# Nanobody mutations against an SCP2 domain-containing protein

Target, an SCP2 domain-containing protein from a Euryarchaeota archaeon: MGSIADLLDELCPEIEAQLKPNLHGIFGGVIRGYLPQAWAFKTETETVTLDVNTEGSVSLRSGGSPNPDVLVKGSFDALSAALSIRNPTNVPAGSIKATPLTSKGNMAFQFLRNRFGL

Starting nanobody, numbered sequentially along the chain: QVQLQESGGGLVQAGGSLRLSCAASGTLGGNSVFGWYRQAPGKEREFVATITRDGGANYADSVKGRFTISRDNAKNTVYLQMNSLKPEDTAVYYCAVLVLGPERGKFFSIYWGQGTQVTVSS

Backbone model:
């Protein structure tokens, strides 16, 4: 059983590529209004937090955030399937639960739902 | 696909007013943000205004108090009322729409209009 940190590490450049070019465009002010973000991903054995700062840079840290914007819970296998770019999601209904915890997280929740096929 | 069509540009004397319109075709979904930006010859493009679906508006400092953005959600149309126009407002004005969560794997997509010329003579 691997670590979701490795899978989330592959997601980091995807997020940066969508955010950074647009932070200085016409919608930069709107996009910055959703930043920073902290997304906590929790499995049976670990929690890894993905942080997006106000400049659109993405980093990972071990463990939870005291105030995450979104909490994503699932087994390692479910999250691995959903996070894999090579294998489009084949995730049974209810096997991943994404819960927005802040108003900023609610917008990120829409992306997470689409990304995971929820 | 979303397509945007601007109208309402033209030539106006300083102190005058113009109203720009931008109609979106296609489906925007529940979460969209319209915006206007402008670009004068030889200058970098400049943010002008944005408006959320719920009516929350933001303006560049250079236009605050003179320009008003509004939207008609039933018509998928955004407007820019430009009052007290100055020669410095001369530019091509572009509308754009940011659509949140438009498809799998994307946070947003941005669709752009073709632009409409606004010329303010002194």
């Amino acid at each position: 059983m691997g670590s979701i940190a490795d899978l989330l590490d592959e997601l980091c450049p995807e997020i940066e590529a969508q955010l950074k070019p647009n932070l200085h465009g016409i919608f930069g002010g709107v996009i910055r209004g959703y930043l920073p973000q902290a997304w906590a991903f929790k499995t049976e054995t670990e929690t890894v937090t993905l942080d997006v700062n106000t400049e659109g840079s993405v980093s990972l840290r071990s463990g939870g955030s005291p105030n995450p914007d979104v909490l994503v819970k699932g087994s390692f296998d479910a999250l691995s399937a959903a996070l894999s770019i090579r294998n489009p999601t084949n995730v049974p209904a209810g096997s991943i639960k994404a819960t927005p915890l802040t108003s900023k997280g609610n917008m990120a929740f829409q992306f997470l739902r689409n990304r995971f096929g929820l | 696909q979303v397509q945007l069509q601007e109208s309402g540009g033209g030539l106006v004397q300083a102190g005058g007013s113009l109203r720009l319109s931008c109609a979106a075709s296609g489906t925007l979904g529940g979460n969209s943000v319209f915006g206007w930006y402008r670009q004068a010859p030889g200058k970098e493009r400049e943010f002008v205004a944005t408006i959320t679906r719920d009516g929350g508006a933001n303006y560049a400092d250079s236009v605050k108090g003179r320009f008003t953005i509004s939207r008609d959600n039933a018509k998928n149309t955004v407007y820019l009322q430009m009052n007290s126009l100055k020669p410095e407002d001369t530019a091509v004005y572009y509308c754009a729409v940011l659509v949140l969560g438009p498809e799998r794997g994307k946070f947003f997509s941005i669709y752009w209009g073709q632009g409409t010329q606004v010329t303010v003579s002194s």

All structures and outcomes here are computed, not measured in an assay.

## Leu98 to Asp, Arg104 to Phe

In the binder's CDR3, Leu98 rests on target Phe27 and Ile31, while Arg104 hydrogen-bonds to the backbone of target Arg115, close to its like charge. Carrying both mutations, the binder is probably far weaker than the starting design, which remains the incumbent. No reliable complex emerges. Burying a carboxylate against hydrophobic residues is a plausible cause, though Phe104 may contribute.

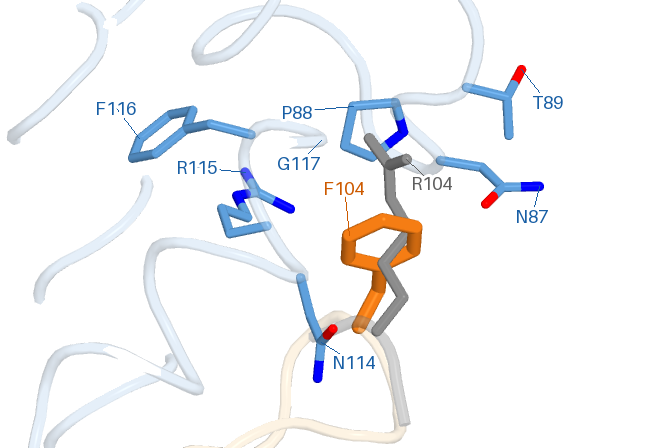
Arg104 to Phe near target Asn114, Arg115 and Phe116, with the old side chain gray, the new one orange and target residues blue. Each close-up shows one of several predicted models, with close polar atoms joined by dashes; the discussion ignores those that don't recur across predictions.

## Ala96 to Phe, Arg104 to Val

Binder Ala96 touches target Phe27, and Arg104 lies along target Arg115. What this pair does to predicted binding is weaken it. Val104 meets target Asn114 but lacks the old hydrogen bond. Target Phe27 contacts binder Phe96, Tyr37 and Trp112 while losing Val33 and Thr50, suggesting that the added bulk shifts the fit.

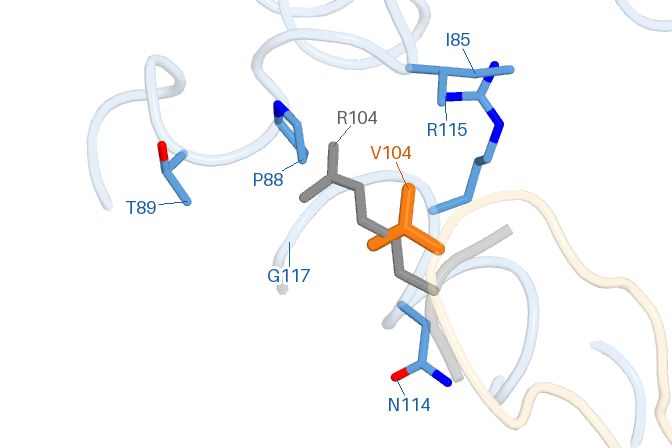
Arg104 to Val near target Pro88, Asn114 and Arg115.

## Phe34 to Ile, Val97 to Phe

Binder Phe34 in CDR1 and Val97 in CDR3 only graze target Phe27. When both mutations are introduced, the modelled complex is weaker. The new side chains are equally peripheral, so the contacts do not explain the loss.

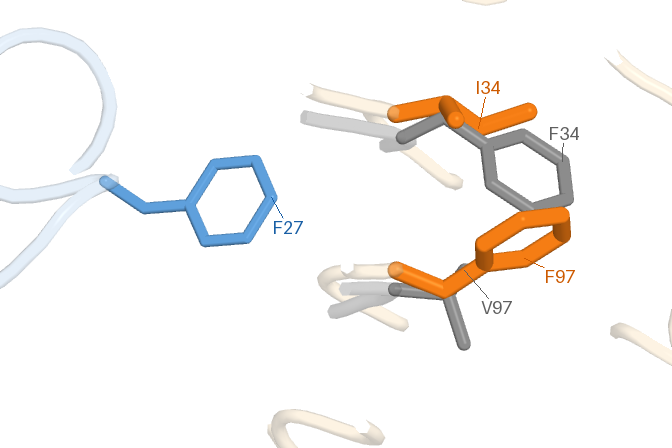
Phe34 to Ile and Val97 to Phe beside target Phe27.

## Val33 to Pro, Gly35 to Lys

In CDR1, binder Val33 sits against target Phe27 and Val30, and Gly35 hardly reaches Phe27. The predicted call for this mutant is improved binding, and it becomes the incumbent. Pro33 keeps the valine's partners, while Lys35 lies against target Phe27 and hydrogen-bonds to the backbone of target Ile26. Binder Leu98 gains target Val30, and Thr50 loses Phe27. Lysine's nonpolar stem and polar tip seem suited to this spot, although neither mutation is tested alone.

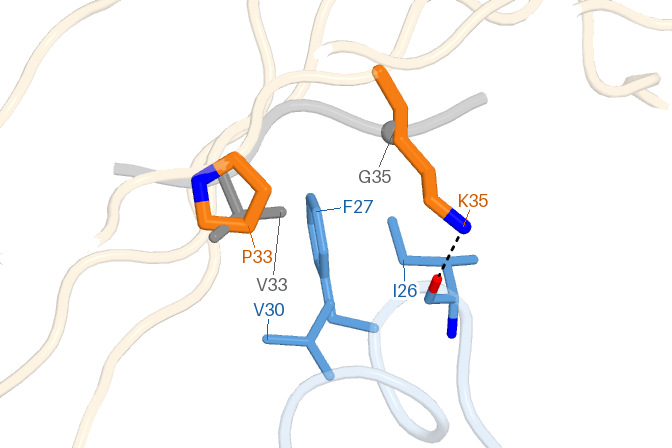
Val33 to Pro and Gly35 to Lys with target Ile26, Phe27 and Val30.

## Gly105 to Asn, Phe108 to Arg

Binder Gly105 makes a backbone hydrogen bond to target Gln18, and Phe108 covers target Gln18, Asn22 and Ile31. With these mutations, the binder is probably much weaker than the incumbent. Its placement becomes uncertain, perhaps because a charged arginine substitutes poorly for a ring against target Ile31.

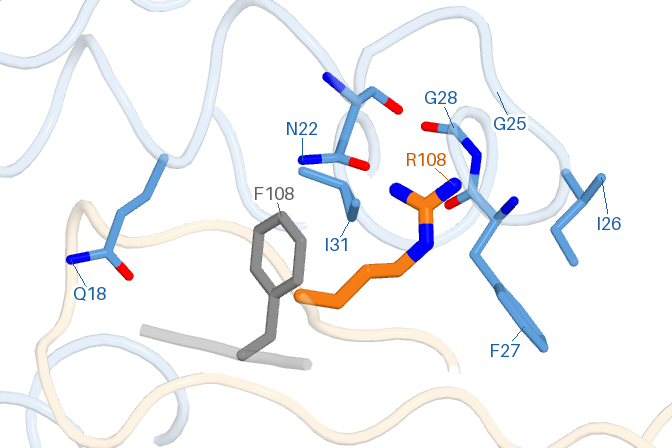
Phe108 to Arg, overlaid on the incumbent's pose, near target Gln18, Asn22 and Ile31.

## Leu98 to Val

Binder Leu98 spans target Phe27, Val30 and Ile31. The computed effect of this mutation is to weaken binding sharply. No dependable pose is found. With the incumbent's surrounding residues, the shorter, beta-branched valine may fill this hydrophobic patch poorly.

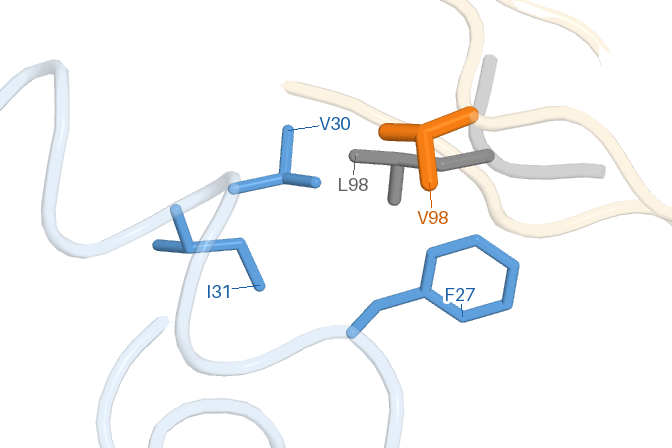
Leu98 to Val beside target Phe27, Val30 and Ile31.

## Leu98 to Ala, Phe107 to Ile

Binder Leu98 covers the target's Phe27 patch. Phe107 nestles among target Gln18, Leu19, Trp39 and Phe111, its backbone hydrogen-bonded to Gln18. When both are replaced, the predicted complex is far weaker, with no settled arrangement. Valine at 98 is already costly in this incumbent, so the still smaller alanine could suffice, leaving the effect of Ile107 unknown.

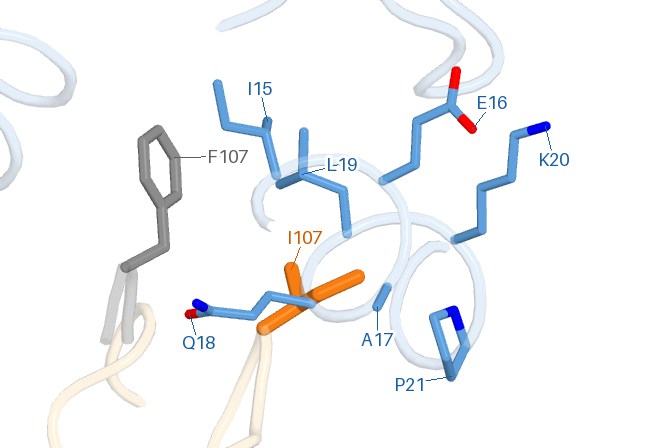
Phe107 to Ile, overlaid on the incumbent's pose, near target Ile15, Gln18 and Leu19.

## Asn31 to Lys, Phe108 to Leu

Binder Asn31 in CDR1 hydrogen-bonds to target Tyr34, and Phe108 lies over target Gln18, Asn22 and Ile31. The predicted verdict is greatly weakened binding. The binder cannot be placed reliably, which could reflect losing the hydrogen bond, the flat aromatic surface or both.

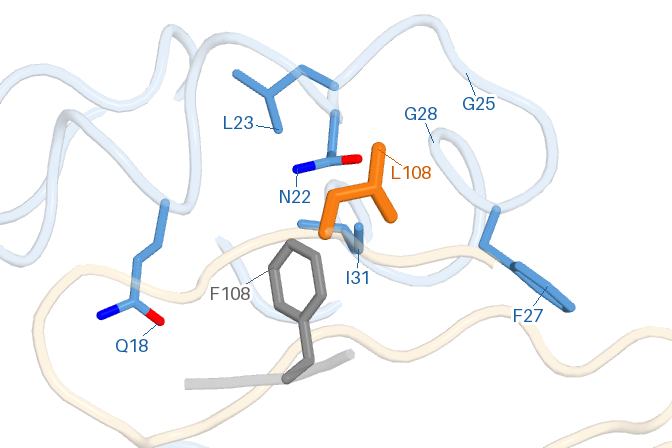
Phe108 to Leu, overlaid on the incumbent's pose, near target Asn22, Phe27 and Ile31.

## Gly101 to Lys, Lys106 to Ile

The backbone of binder Gly101 hydrogen-bonds to target Asn114, while Lys106 just brushes target Gln18 and Phe111. Carrying this pair, the binder is probably far weaker, and its docking is unresolved. Glycine allows backbone angles that other residues resist, so replacing it may distort CDR3, though Ile106 could also be responsible.

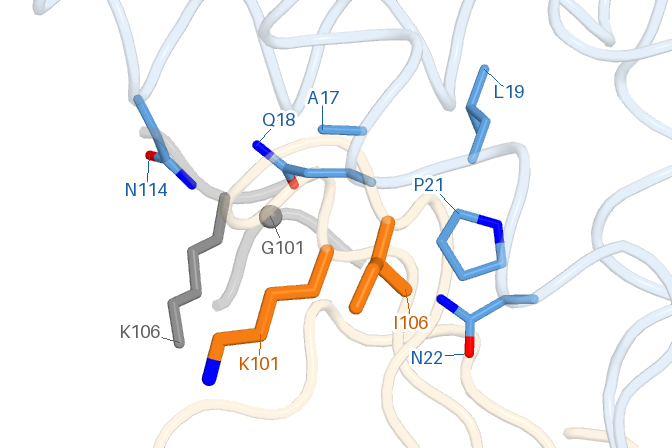
Gly101 to Lys and Lys106 to Ile, overlaid on the incumbent's pose, near target Gln18, Asn22 and Asn114.

## Arg104 to Val, Phe108 to Leu

Binder Arg104 touches target Pro88 and Asn114, and Phe108 meets target Gln18, Asn22 and Ile31. What these mutations do to predicted binding is weaken it severely. No credible pose remains. The earlier Val104 mutant keeps a pose and the earlier Leu108 mutant does not, so suspicion falls mainly on the missing ring.

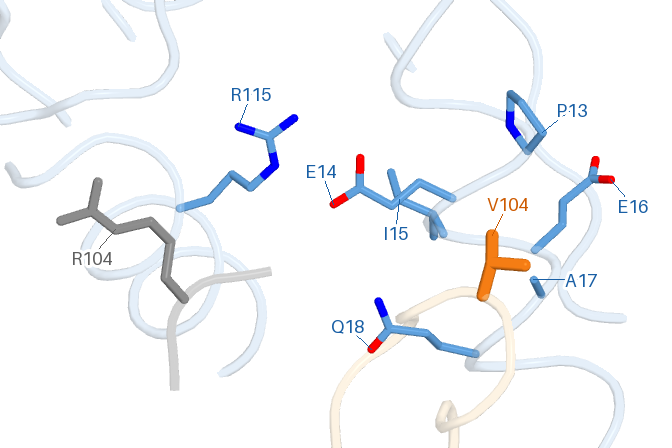
Arg104 to Val, overlaid on the incumbent's pose, near target Glu14, Gln18 and Arg115.

## Gly30 to Leu, Leu100 to Val, Gly105 to Asp

Binder Gly30 has no consistent partner, Leu100 rests on target Tyr34 and Met107, and Gly105 bonds to target Gln18 through its backbone. When all three mutations are introduced, the modelled complex is about as tight as before, and the incumbent stays.

Leu30 stays clear of the target, Val100 keeps target Tyr34 but trades Met107 for Gln110, and binder Leu98 loses target Ile31. Asp105 retains the backbone bond, so glycine appears dispensable there, which points toward Arg108 as the problem in the Asn105 mutant.

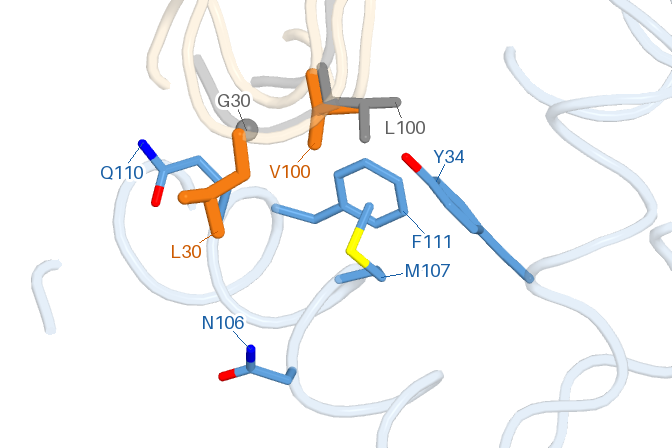
Leu100 to Val and Gly30 to Leu with target Tyr34, Met107 and Gln110.

## Phe107 to Leu

Binder Phe107 occupies the pocket formed by target Gln18, Leu19, Trp39 and Phe111. The computed call is improved binding, making this mutant the incumbent. Leu107 keeps those neighbors and the backbone bond to Gln18, and also reaches target Ile15. A smaller, more flexible hydrophobic side chain probably settles into the pocket more easily than the ring.

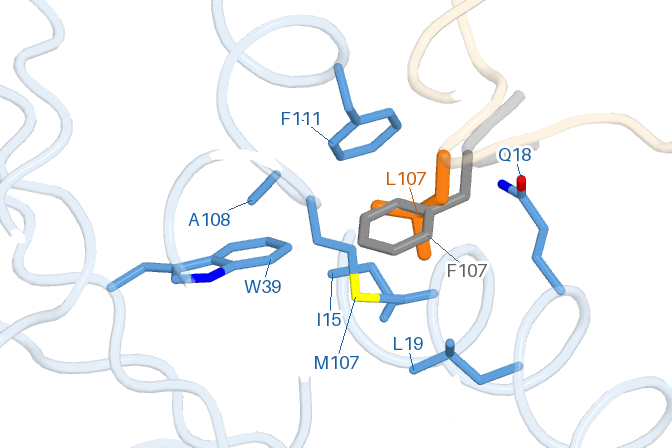
Phe107 to Leu among target Ile15, Gln18, Leu19, Trp39 and Phe111.

## Val97 to Leu, Gly101 to Thr

Binder Val97 skims target Phe27, and Gly101 makes its backbone bond to target Asn114. With both mutations, the binder is probably much weaker than the incumbent. No trustworthy complex forms. This again fits a need for glycine at 101, but the other mutant enlarged at 97 also loses ground, so either could matter.

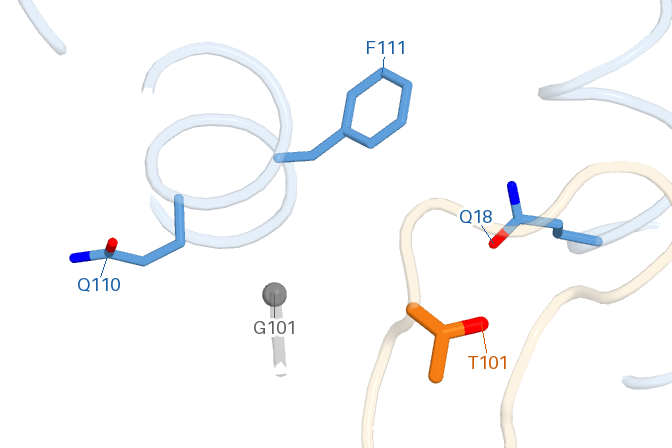
Gly101 to Thr, overlaid on the incumbent's pose, near target Gln18, Gln110 and Phe111.

## Leu100 to Ile, Pro102 to Ser, Lys106 to Arg

Binder Leu100 contacts target Tyr34 and Met107. Pro102 only grazes target Asn114, as Lys106 does target Gln18 and Phe111. The predicted effect of these mutations is to strengthen binding, and all three pass into the new incumbent.

Ile100 keeps the leucine's partners, Ser102 makes no lasting contact, and Arg106 now lies against target Gln18. Binder Arg104 loses a hydrogen bond to the backbone of target Arg115. The added contact or a freer loop may outweigh that loss, but the credit cannot be divided.

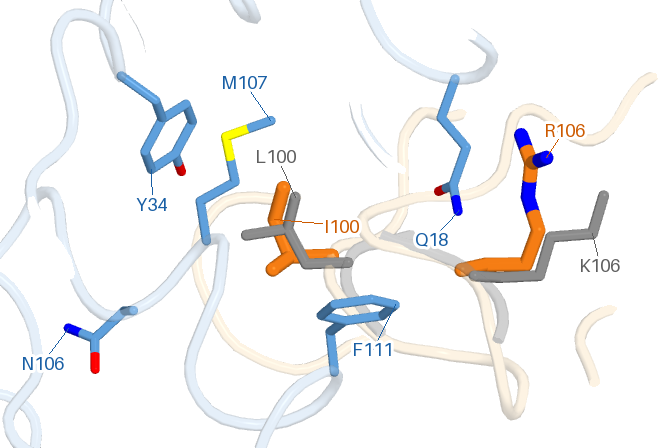
Leu100 to Ile and Lys106 to Arg with target Gln18, Tyr34 and Met107.

## Pro33 to Val, Leu98 to Val

Binder Pro33 and Leu98 both touch target Phe27 and Val30, with Leu98 also reaching Ile31. When both become valine, the predicted complex is tighter, and this mutant takes over as incumbent.

Val33 keeps only target Val30, while Val98 keeps Phe27 and Val30. Binder Gly105 gains a backbone-to-backbone bond with target Gln110. Binder Arg104 moves its hydrogen bond from the backbone of target Asn114 to that of Leu118, despite approaching the like charge of Arg113.

The same mutation at 98 is very damaging in the earlier setting, so context matters. Restoring Val33, or the intervening CDR3 mutations, may let the loop seat differently around the shorter side chain.

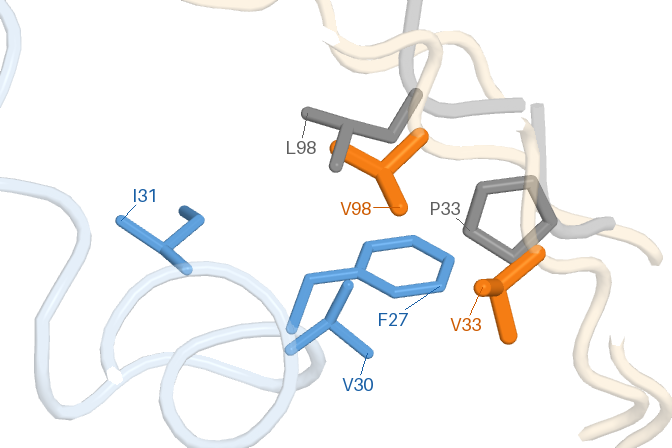
Leu98 to Val and Pro33 to Val beside target Phe27, Val30 and Ile31.

## Ala96 to Ser, Ile100 to Asp, Ser102 to Phe

Binder Ala96 meets target Phe27, Ile100 meets target Tyr34 and Met107, and Ser102 lightly touches target Gln110. The predicted call is greatly weakened binding, with no clear pose. Aspartate on a surface that accommodates leucine, valine and isoleucine is the likeliest cause, though it is not isolated.

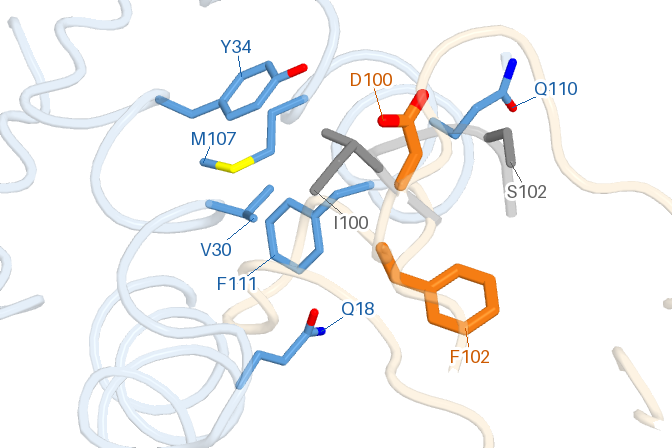
Ile100 to Asp and Ser102 to Phe, overlaid on the incumbent's pose, near target Tyr34, Met107 and Gln110.

## Ser102 to Thr, Phe108 to Tyr

Binder Ser102 sits at the fringe by target Gln110, while Phe108 contacts target Gln18, Leu19, Asn22 and Ile31. Carrying these mutations, the binder is probably far weaker, and it finds no reliable position. Tyrosine's hydroxyl may lack room or a polar partner, although an effect of Thr102 cannot be excluded.

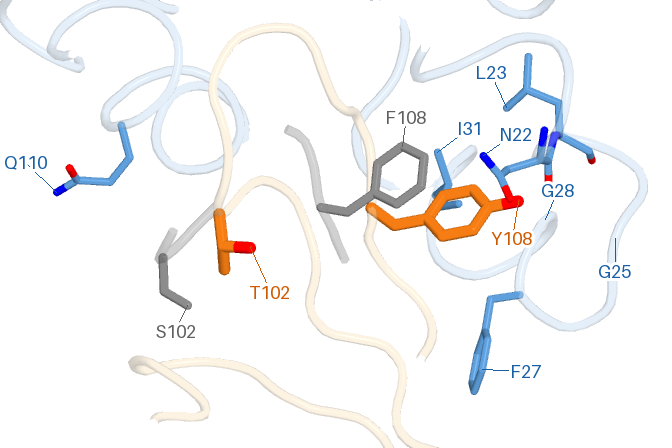
Phe108 to Tyr and Ser102 to Thr, overlaid on the incumbent's pose, near target Asn22, Ile31 and Gln110.

## Val98 to Tyr, Leu107 to Trp

Binder Val98 rests on target Phe27 and Val30, and Leu107 is enclosed by target Gln18, Leu19, Trp39, Met107, Ala108 and Phe111. What this pair does to computed binding is weaken it drastically. The complex is left undefined. Large rings probably overfill one or both sites, consistent with leucine outperforming phenylalanine at 107.

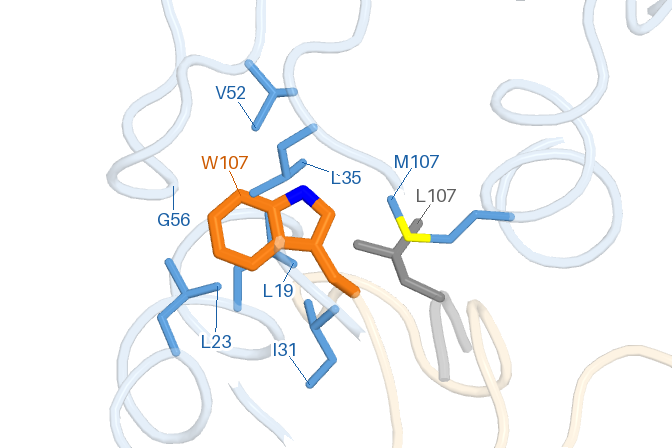
Leu107 to Trp, overlaid on the incumbent's pose, near target Leu19, Ile31 and Met107.

## Gly101 to Leu, Arg104 to Ser, Ile110 to Arg

Binder Gly101 skims target Asn106, Met107 and Gln110. Arg104 touches target Asn114 and bonds to the Leu118 backbone, while Ile110 lies against target Asn22 and Phe27. When all three are mutated, the modelled complex is far weaker and has no convincing pose. A constrained loop, a lost hydrogen bond or a charge beside target Phe27 could each be responsible.

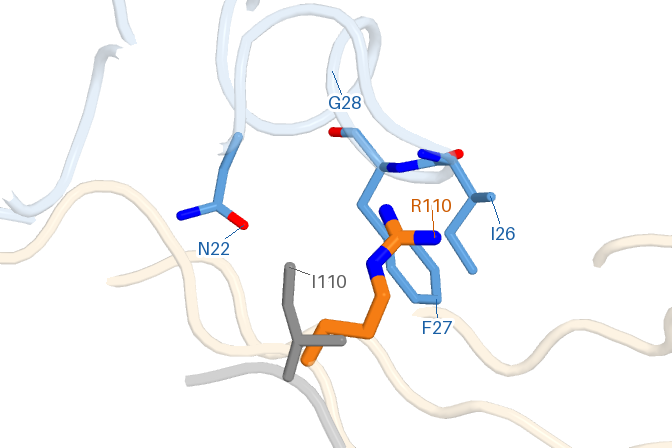
Ile110 to Arg, overlaid on the incumbent's pose, near target Asn22, Ile26 and Phe27.

## The best design and what the target favors

The best design overall is the incumbent established by Pro33 to Val with Leu98 to Val: QVQLQESGGGLVQAGGSLRLSCAASGTLGGNSVFKWYRQAPGKEREFVATITRDGGANYADSVKGRFTISRDNAKNTVYLQMNSLKPEDTAVYYCAVVVIGSERGRLFSIYWGQGTQVTVSS

It carries Gly35 to Lys, Leu98 to Val, Leu100 to Ile, Pro102 to Ser, Lys106 to Arg and Phe107 to Leu, with position 33 back at valine. It is predicted to bind far better than the starting design, through a confidently modelled interface.

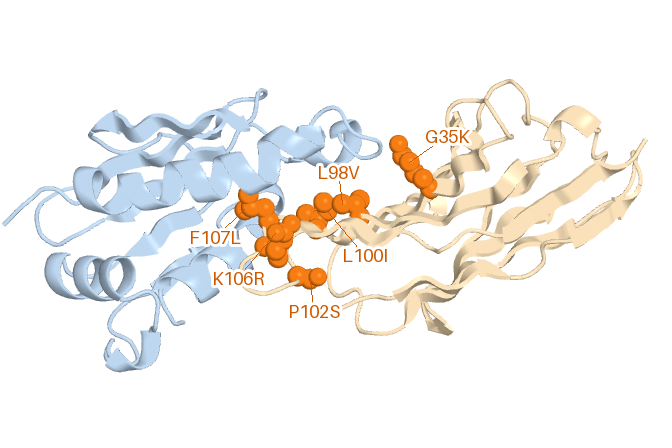
The whole final complex, with the target pale blue, the binder pale orange and side chains that differ from the start as orange spheres.

The predictions favor close-fitting hydrophobic side chains, mostly from CDR3. Binder Val33, Ala96, Val98 and Ile110 cover the target's Phe27 and Val30 patch, with framework Tyr37 and Trp112 against target Ile26. The choice between leucine and valine at 98 depends on the rest of the binder. Position 107 does best with leucine in the pocket by target Trp39 and Phe111, position 108 with phenylalanine over target Ile31, and position 100 with an aliphatic residue against target Tyr34 and Met107.

Polar contacts complete the modelled fit: binder Lys35 to the backbone of target Ile26, Asn31 to target Tyr34, Arg104 to the backbone of target Leu118, and the binder backbone at 105 and 107 to target Gln18.

The predictions argue against charge at binder positions 98, 100, 108 and 110, large rings at 96, 98 and 107, and replacing Gly101, Arg104 or Phe108. Most of these cautions come from combined mutations, so they are less certain than the preference for leucine over phenylalanine at 107.